Interviewer: How does an antibody grip a surface where exposed strand backbone, hydrophobic side chains and acidic groups lie side by side? That is the problem posed by this site on a Rieske domain-containing protein from Planctomycetaceae.

The target sequence is: MRFVPLVAVTDFPPGSAGEYVVEGRIIALFHREEGLFAVEGMCLHAGGPIARGAVQGCLVTCPWHGWQYDLRSGEHALNPRLKLQSFRTHVIDGMICVEWPEADG

The starting antibody Fv is: VH: EVQLVESGGGLVQPGGSLRLSCAASGFTISFRFIHWVRQAPGKGLEWVASIYPAMGKTYYADSVKGRFTISADTSKNTAYLQMNSLRAEDTAVYYCARFISYSENTVKLAFAYWGQGTLVTVSS VL: DIQMTQSPSSLSASVGDRVTITCRASQSVYNMLAWYQQKPGKAPKLLIYSASSLQSGVPSRFSGSRSGTDFTLTISSLQPEDFATYYCQQLVRYPLTFGQGTKVEIK

In silico complex, binder last:
Amino acid sequence: MRFVPLVAVTDFPPGSAGEYVVEGRIIALFHREEGLFAVEGMCLHAGGPIARGAVQGCLVTCPWHGWQYDLRSGEHALNPRLKLQSFRTHVIDGMICVEWPEADG
Amino acid sequence: EVQLVESGGGLVQPGGSLRLSCAASGFTISFRFIHWVRQAPGKGLEWVASIYPAMGKTYYADSVKGRFTISADTSKNTAYLQMNSLRAEDTAVYYCARFISYSENTVKLAFAYWGQGTLVTVSS
Amino acid sequence: DIQMTQSPSSLSASVGDRVTITCRASQSVYNMLAWYQQKPGKAPKLLIYSASSLQSGVPSRFSGSRSGTDFTLTISSLQPEDFATYYCQQLVRYPLTFGQGTKVEIK
Repeated sequence: MRFVPLVAVTDFPPGSAGEYVVEGRIIALFHREEGLFAVEGMCLHAGGPIARGAVQGCLVTCPWHGWQYDLRSGEHALNPRLKLQSFRTHVIDGMICVEWPEADG
Repeated sequence: EVQLVESGGGLVQPGGSLRLSCAASGFTISFRFIHWVRQAPGKGLEWVASIYPAMGKTYYADSVKGRFTISADTSKNTAYLQMNSLRAEDTAVYYCARFISYSENTVKLAFAYWGQGTLVTVSS
Repeated sequence: DIQMTQSPSSLSASVGDRVTITCRASQSVYNMLAWYQQKPGKAPKLLIYSASSLQSGVPSRFSGSRSGTDFTLTISSLQPEDFATYYCQQLVRYPLTFGQGTKVEIK
């Protein structure tokens, strides 16, 4: 596993959400009082931008068709068999990083 | 062990220039924020500037924007503060500092590591 | 910019006293607040991070608390080595502002 830097904490205060591209994949990052959450950035329904969704607690609502996901698990609120992939986050000297698999050579 | 050692302070006339160095050891500065904080004699602490060398991101206090430039030379593991157009109110001890090293899935942020400081005196 | 207002500016206390220092933020800083101790001629030393978490190696007589935008540093039983100046700092966003400091002196 390696750590890919996304954004400084001081540029991403509590309440912030953002999109980041890591090796061709869109990651949605959220800074909540509950912690940092990183999930796949494309809604499972139609690819809507999860990072622009309204957040209440740890639930995010996709802005296109209103699908809701729990940021902690990536699970759809009404059907937990539908999940956004979740990613571990690390803060290294004030930089928010996402845990990423090593590439096979 | 983490160490930060400031150097380059001294006496300079108003309008003059000075370059401070923050030599780091026990860690590599490339993927670490380095900060400058100053303290005028008998006064409180004031954050001055920050750099994240790997991304070239820099941040400045309004009181120094346009006059001070923070930079880093990763090959020398050293950050710099170039101070131009110095004024009497820039007289201070200048510290370099670094954040808490690590947290997982949460945010811990504070200046956990400090150098000893270097004195800059701006006087006619 | 976020202003940090500390009170009192100074206080005199005796060894064994309970000492309370407050810091008010001009807007929400969440729990992203630190407390530092500074002795004359020395660099500041981190005491508390995240409003209430004790830094490693700091004696347990130091504690921090938060109520909204009001933050408190408490020394439960003042010791001779605690005579110093104390600063709060917000770390939510740049500029990373400090309070003006509180000097704790021996009575």

Designer: It has to cover the hydrophobic parts while giving buried polar groups a partner. Every structure and outcome here is computed rather than measured, with the score taken at the predicted interface. Antibody residues carry HC or LC, for heavy or light chain, and are numbered sequentially along each chain. Unprefixed residues are the target's.

Interviewer: The starting design is our reference. What does the replacement HC R32T do?

Designer: It is superior by the score and becomes the reference. In CDR-H1, HC Arg32 forms a salt bridge with Asp93, whereas threonine simply rests against that residue. HC Arg98 still pairs with Asp93, so a second arginine may be unnecessary, though the contacts don't explain the gain.

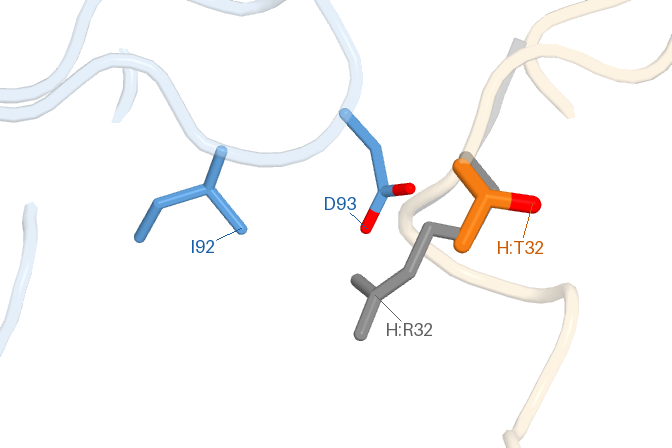
HC R32T is shown beside target Ile92 and Asp93, with the old side chain gray, the new one orange and target residues blue. These views use one predicted model apiece and draw its polar contacts as dashes; the text follows the consensus of the predictions, so the two can differ.

Interviewer: And HC Y52R, in CDR-H2?

Designer: That one is inferior by the score. Arginine keeps the tyrosine's contact with Met95 and adds a hydrogen bond to the Asp93 backbone, but HC Phe99 trades Asp93 and Gly94 for Thr10. An aromatic ring probably suits the neighboring methionine better than a charge does.

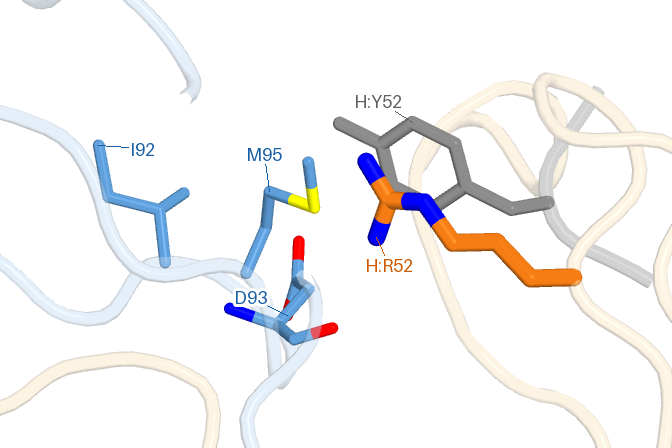
HC Y52R appears with target Ile92, Asp93 and Met95.

Interviewer: What about HC S103M, in CDR-H3?

Designer: By the score, it is inferior. Methionine reaches Phe3 and Ile92, but the serine's backbone hydrogen bond with Val91 disappears, as do the bonds from HC Ser101 to Asp93 and HC Tyr102 to His90. The extra bulk seems to pull the loop off the target's strand.

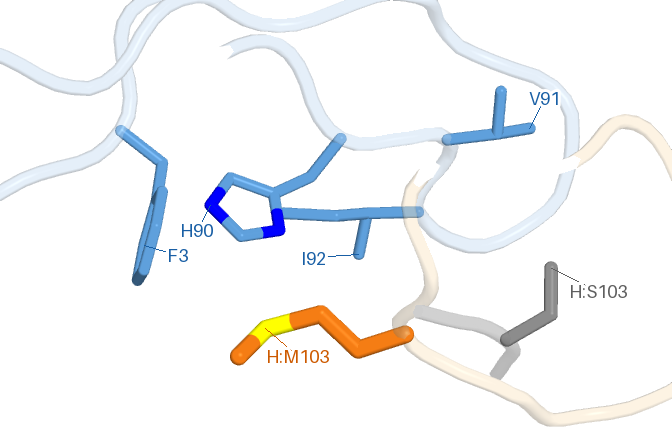
HC S103M is drawn with target Phe3, His90, Val91 and Ile92, the old binder laid onto the new pose.

Interviewer: How does the step HC F33Y/HC S101L/LC M32Y fare?

Designer: It is far inferior by the score, and no trustworthy complex is predicted. In the reference, HC Phe33 covers Ala8 and Gly94, HC Ser101 bonds backbone to backbone with Asp93, and LC Met32 meets Pro14. All three grow, so crowding is plausible, but none can be singled out.

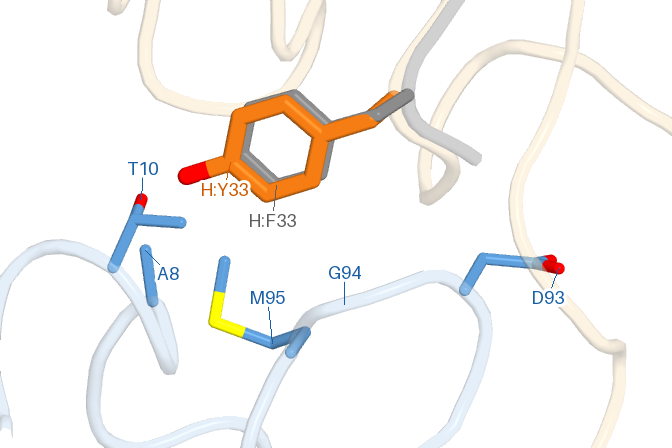
HC F33Y is shown among target Ala8, Thr10, Asp93, Gly94 and Met95.

Interviewer: Suppose LC M32F is made alone.

Designer: The result is far inferior by the score. This CDR-L1 position keeps its contact with Pro14 and adds His31, so the loss isn't evident from the contacts. A rigid ring may fit here less easily than flexible methionine.

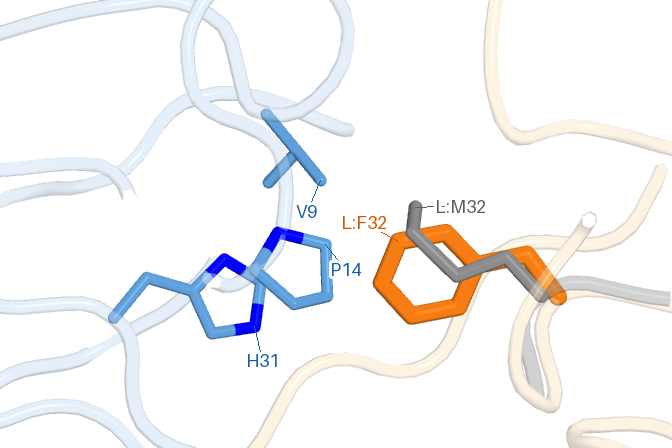
LC M32F appears beside target Val9, Pro14 and His31.

Interviewer: What happens with HC R98S, at the base of CDR-H3?

Designer: It comes out inferior by the score. Serine cannot replace the salt bridge to Asp93. Further along the loop, HC Glu104 loses its salt bridge with Arg88 and HC Val107 leaves His31. The cost may lie in that wider rearrangement, despite some new hydrogen bonds elsewhere.

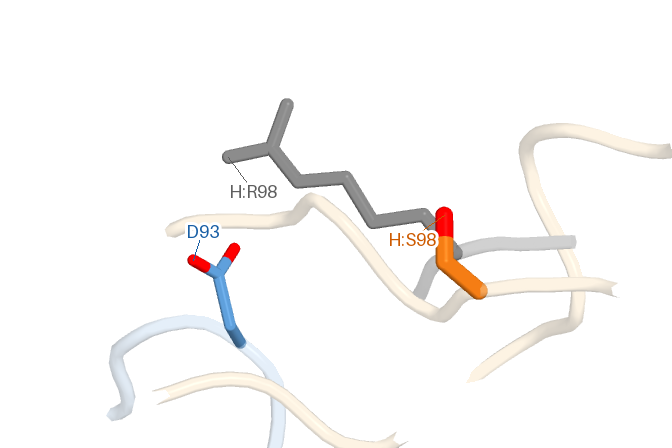
HC R98S is drawn with target Asp93.

Interviewer: Next is HC K57R/S101T/Y102D.

Designer: Far inferior by the score, with no reliable placement on the target. The original residues supply a salt bridge from HC Lys57 to Asp11, the backbone bond of HC Ser101, and the contacts of HC Tyr102 with His90 and Ile92. Which replacement does the damage is unresolved.

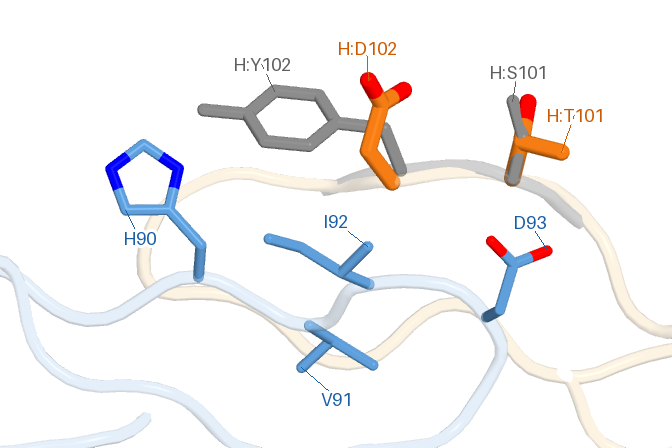
HC S101T/Y102D is shown with target His90, Val91, Ile92 and Asp93.

Interviewer: And HC M55W, in CDR-H2?

Designer: Tryptophan is superior by the score and is carried forward in the new reference. Methionine lies against Pro5 and Met95, and the indole keeps both while adding Val7. Its broad face probably covers this hydrophobic patch more completely.

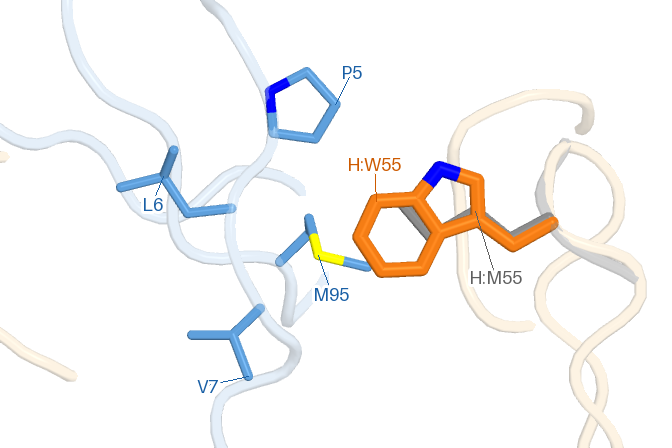
HC M55W appears with target Pro5, Leu6, Val7 and Met95.

Interviewer: Where does HC Y59N/F99N/V107W land?

Designer: It is far inferior by the score, and the prediction finds no convincing arrangement. The step alters HC Tyr59, which hydrogen-bonds to Asp11, HC Phe99, which covers Asp93 and Gly94, and HC Val107, which nestles among Val9, His31 and Leu36. Either the lost rings or the added bulk could be responsible.

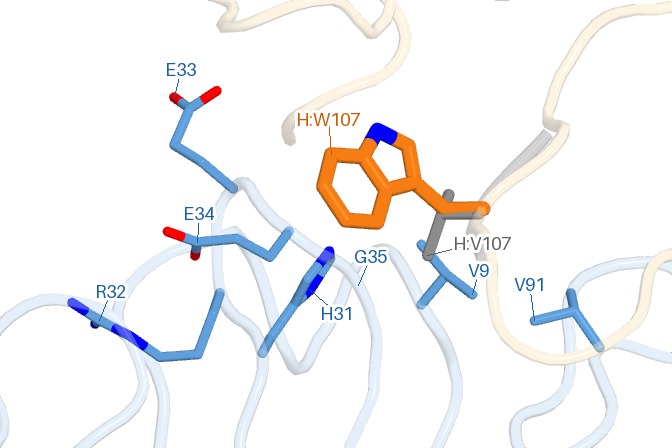
HC V107W is drawn with target Val9, His31, Arg32, Glu33, Glu34, Gly35 and Val91.

Interviewer: What of HC N105V/LC M32W/LC R93N?

Designer: By the score, that is far inferior too. HC Val105 keeps the backbone bonds with Leu36 and Thr89 but lacks asparagine's side-chain bonds to Thr89. LC Trp32 spreads from Pro14 onto Val9, Pro13 and His31, while LC position 93 only grazes Thr10 either way. The tryptophan is a suspect, given the earlier phenylalanine result, but it isn't isolated.

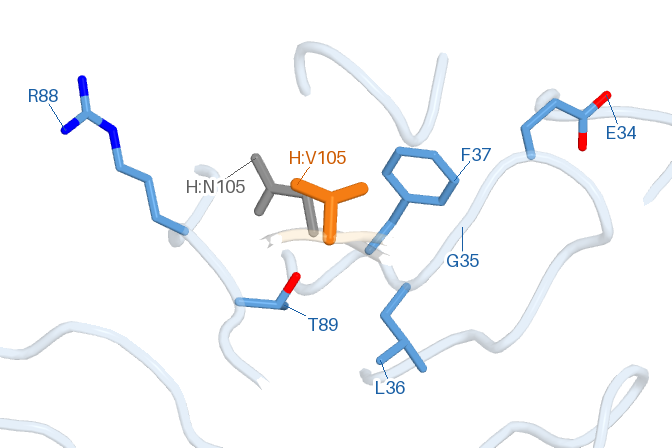
HC N105V is shown with target Glu34, Gly35, Leu36, Phe37, Arg88 and Thr89.

Interviewer: How does HC W55L compare?

Designer: Leucine is inferior by the score. It gives up tryptophan's contacts with Pro5 and Val7 and only brushes Met95. Hydrophobicity alone appears insufficient, and the patch seems to need reach and area too.

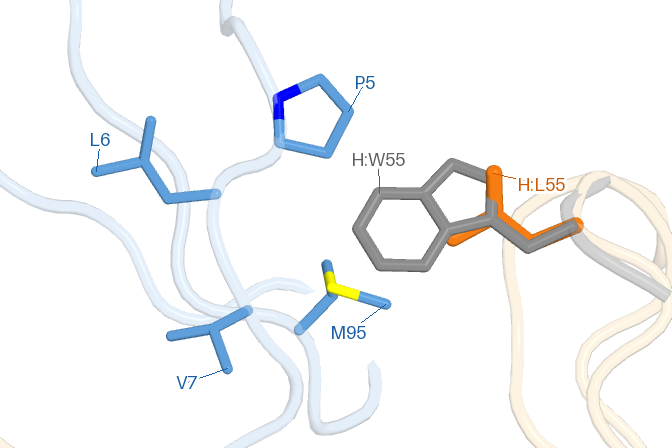
HC W55L appears beside target Pro5, Leu6, Val7 and Met95.

Interviewer: And HC V107Y by itself?

Designer: This replacement is far inferior by the score and leaves the binding mode uncertain. Valine fits against Val9, His31 and Leu36, where tyrosine is probably too large. That would also fit the earlier step with tryptophan here.

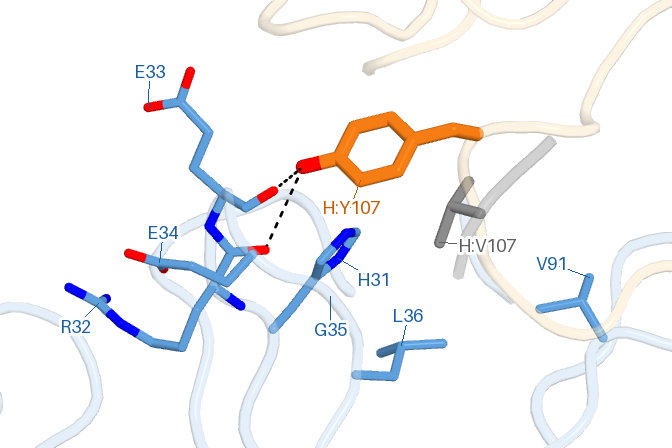
HC V107Y is drawn with target His31, Arg32, Glu33, Glu34, Gly35, Leu36 and Val91.

Interviewer: What does HC Y102S/E104F/V107S give?

Designer: A design far inferior by the score, again without a dependable complex. It removes the HC Tyr102 ring from His90 and Ile92, swaps the glutamate beside His90 for a ring, and puts a hydroxyl in the valine's largely nonpolar niche. Their separate effects are unknown.

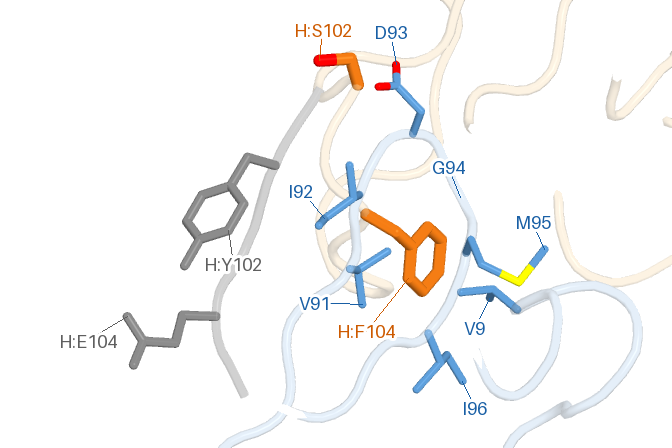
HC Y102S/E104F is shown with target Val9, Val91, Ile92, Asp93, Gly94, Met95 and Ile96, the variant laid onto the earlier design's pose.

Interviewer: Then comes HC Y102E/LC M32A/LC Y94N.

Designer: This step is superior by the score, and all three replacements enter the reference. Each sheds contacts. HC Glu102 loses the hydrogen bond to His90 and only skims Val91 and Ile92, LC Ala32 lets go of Pro14, and LC Asn94 hardly reaches Thr10. HC Lys57 also loses its salt bridge. Meanwhile HC Phe33 gains Met95, HC Trp55 gains Leu6, and HC Tyr59 settles against Asp11. Less bulk may let the heavy chain seat better, but no single replacement can take the credit.

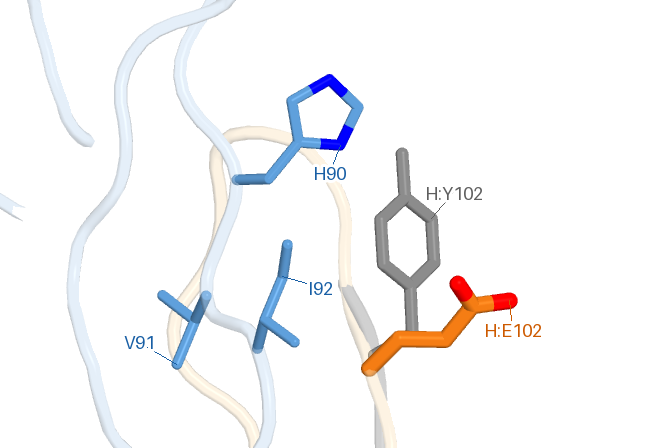
HC Y102E appears with target His90, Val91 and Ile92.

Interviewer: How about HC S103F/HC V107G/LC V92I?

Designer: The combination is inferior by the score. HC Phe103 meets Phe3, His90 and Ile92, and LC Ile92 firms up contact with Pro13 and Pro14. However, HC Gly107 abandons Val9 and Leu36, and the backbone bonds to Val91 and Asp93 vanish, along with the salt bridge to Arg88. As with methionine at HC position 103, new nonpolar contact seems a poor trade for backbone pairing.

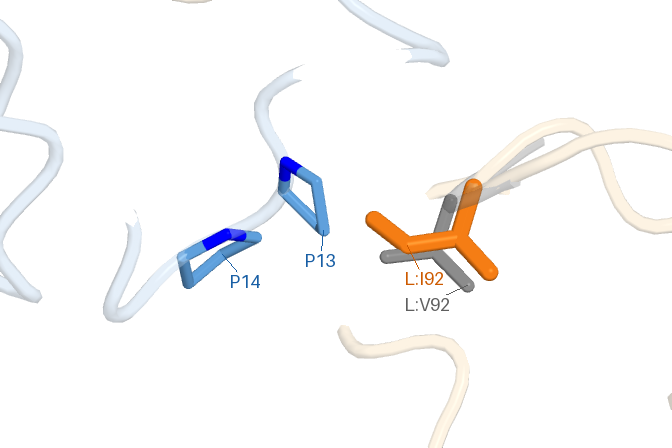
LC V92I is drawn beside target Pro13 and Pro14.

Interviewer: What does HC R98A do?

Designer: It is about level by the score, so the reference keeps arginine. The salt bridge with Asp93 goes, and HC Ser101 gains a backbone hydrogen bond to that residue. HC Asn105 exchanges its side-chain bonds to Thr89 for one to the Leu36 backbone. The bridge therefore looks dispensable in this design, although the serine replacement was costly in an earlier one.

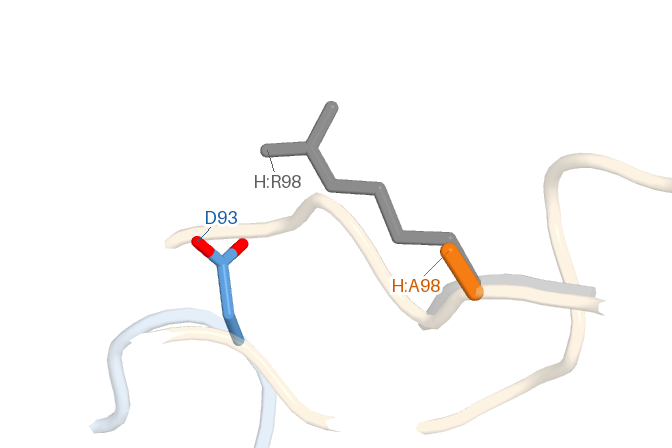
HC R98A is shown with target Asp93.

Interviewer: And LC N94V, in CDR-L3?

Designer: Valine is far inferior by the score. Both residues make only marginal contact with Thr10, and HC Lys57 even regains its salt bridge with Asp11. The contacts don't account for this outcome.

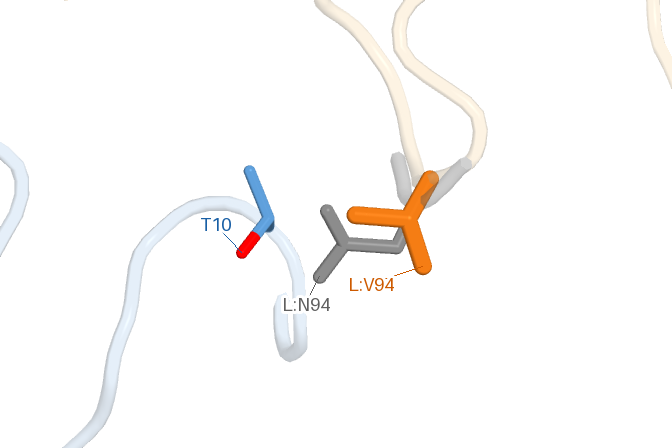
LC N94V appears next to target Thr10.

Interviewer: What about HC F33L/Y52K/N105R?

Designer: By the score it is far inferior, and no credible complex emerges. Two aromatic rings around Met95 are removed, and a long, charged arginine replaces the asparagine bonded to Leu36 and Thr89. Any of these could unseat the antibody.

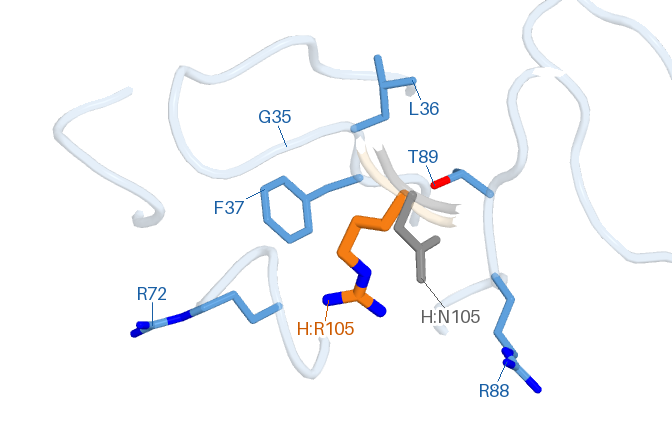
HC N105R is drawn with target Gly35, Leu36, Phe37, Arg72, Arg88 and Thr89.

Interviewer: Which design is best overall?

Designer: The one carrying HC R32T/M55W/Y102E and LC M32A/Y94N. It is far superior to the start by the score, and its interface is confidently predicted, though real binding remains unknown.

Its sequence is: VH: EVQLVESGGGLVQPGGSLRLSCAASGFTISFTFIHWVRQAPGKGLEWVASIYPAWGKTYYADSVKGRFTISADTSKNTAYLQMNSLRAEDTAVYYCARFISESENTVKLAFAYWGQGTLVTVSS VL: DIQMTQSPSSLSASVGDRVTITCRASQSVYNALAWYQQKPGKAPKLLIYSASSLQSGVPSRFSGSRSGTDFTLTISSLQPEDFATYYCQQLVRNPLTFGQGTKVEIK

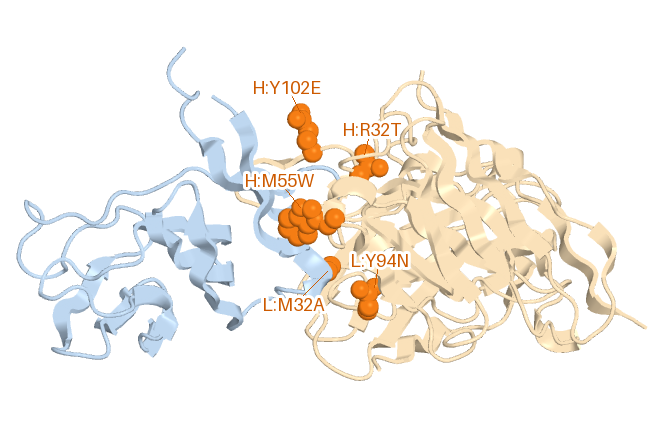
The whole final complex is shown with the target pale blue, the binder pale orange and the side chains that differ from the start as orange spheres.

Interviewer: So what does this target want from a binder?

Designer: The predictions favor a CDR-H3 that pairs with the target's backbone, using small HC Ser101 and HC Ser103 at Asp93 and Val91, and HC Asn105 at Leu36 and Thr89. They favor a compact hydrophobe at HC position 107 against Val9 and Leu36, and broad tryptophan at HC position 55 over Pro5, Leu6, Val7 and Met95. The best design also keeps aromatic HC Phe33 and HC Tyr52 around Met95, HC Phe99 over Gly94, and HC Tyr59 bonded to Asp11. HC Glu104 pairs with Arg88, though it sits near the like charge of Glu99.

The predictions disfavor bulk at HC positions 103 and 107, rings at LC position 32, arginine at HC position 52 and valine at LC position 94. Added salt bridges or contacts are no guarantee of stronger predicted binding, especially when they come at the expense of the backbone pairing.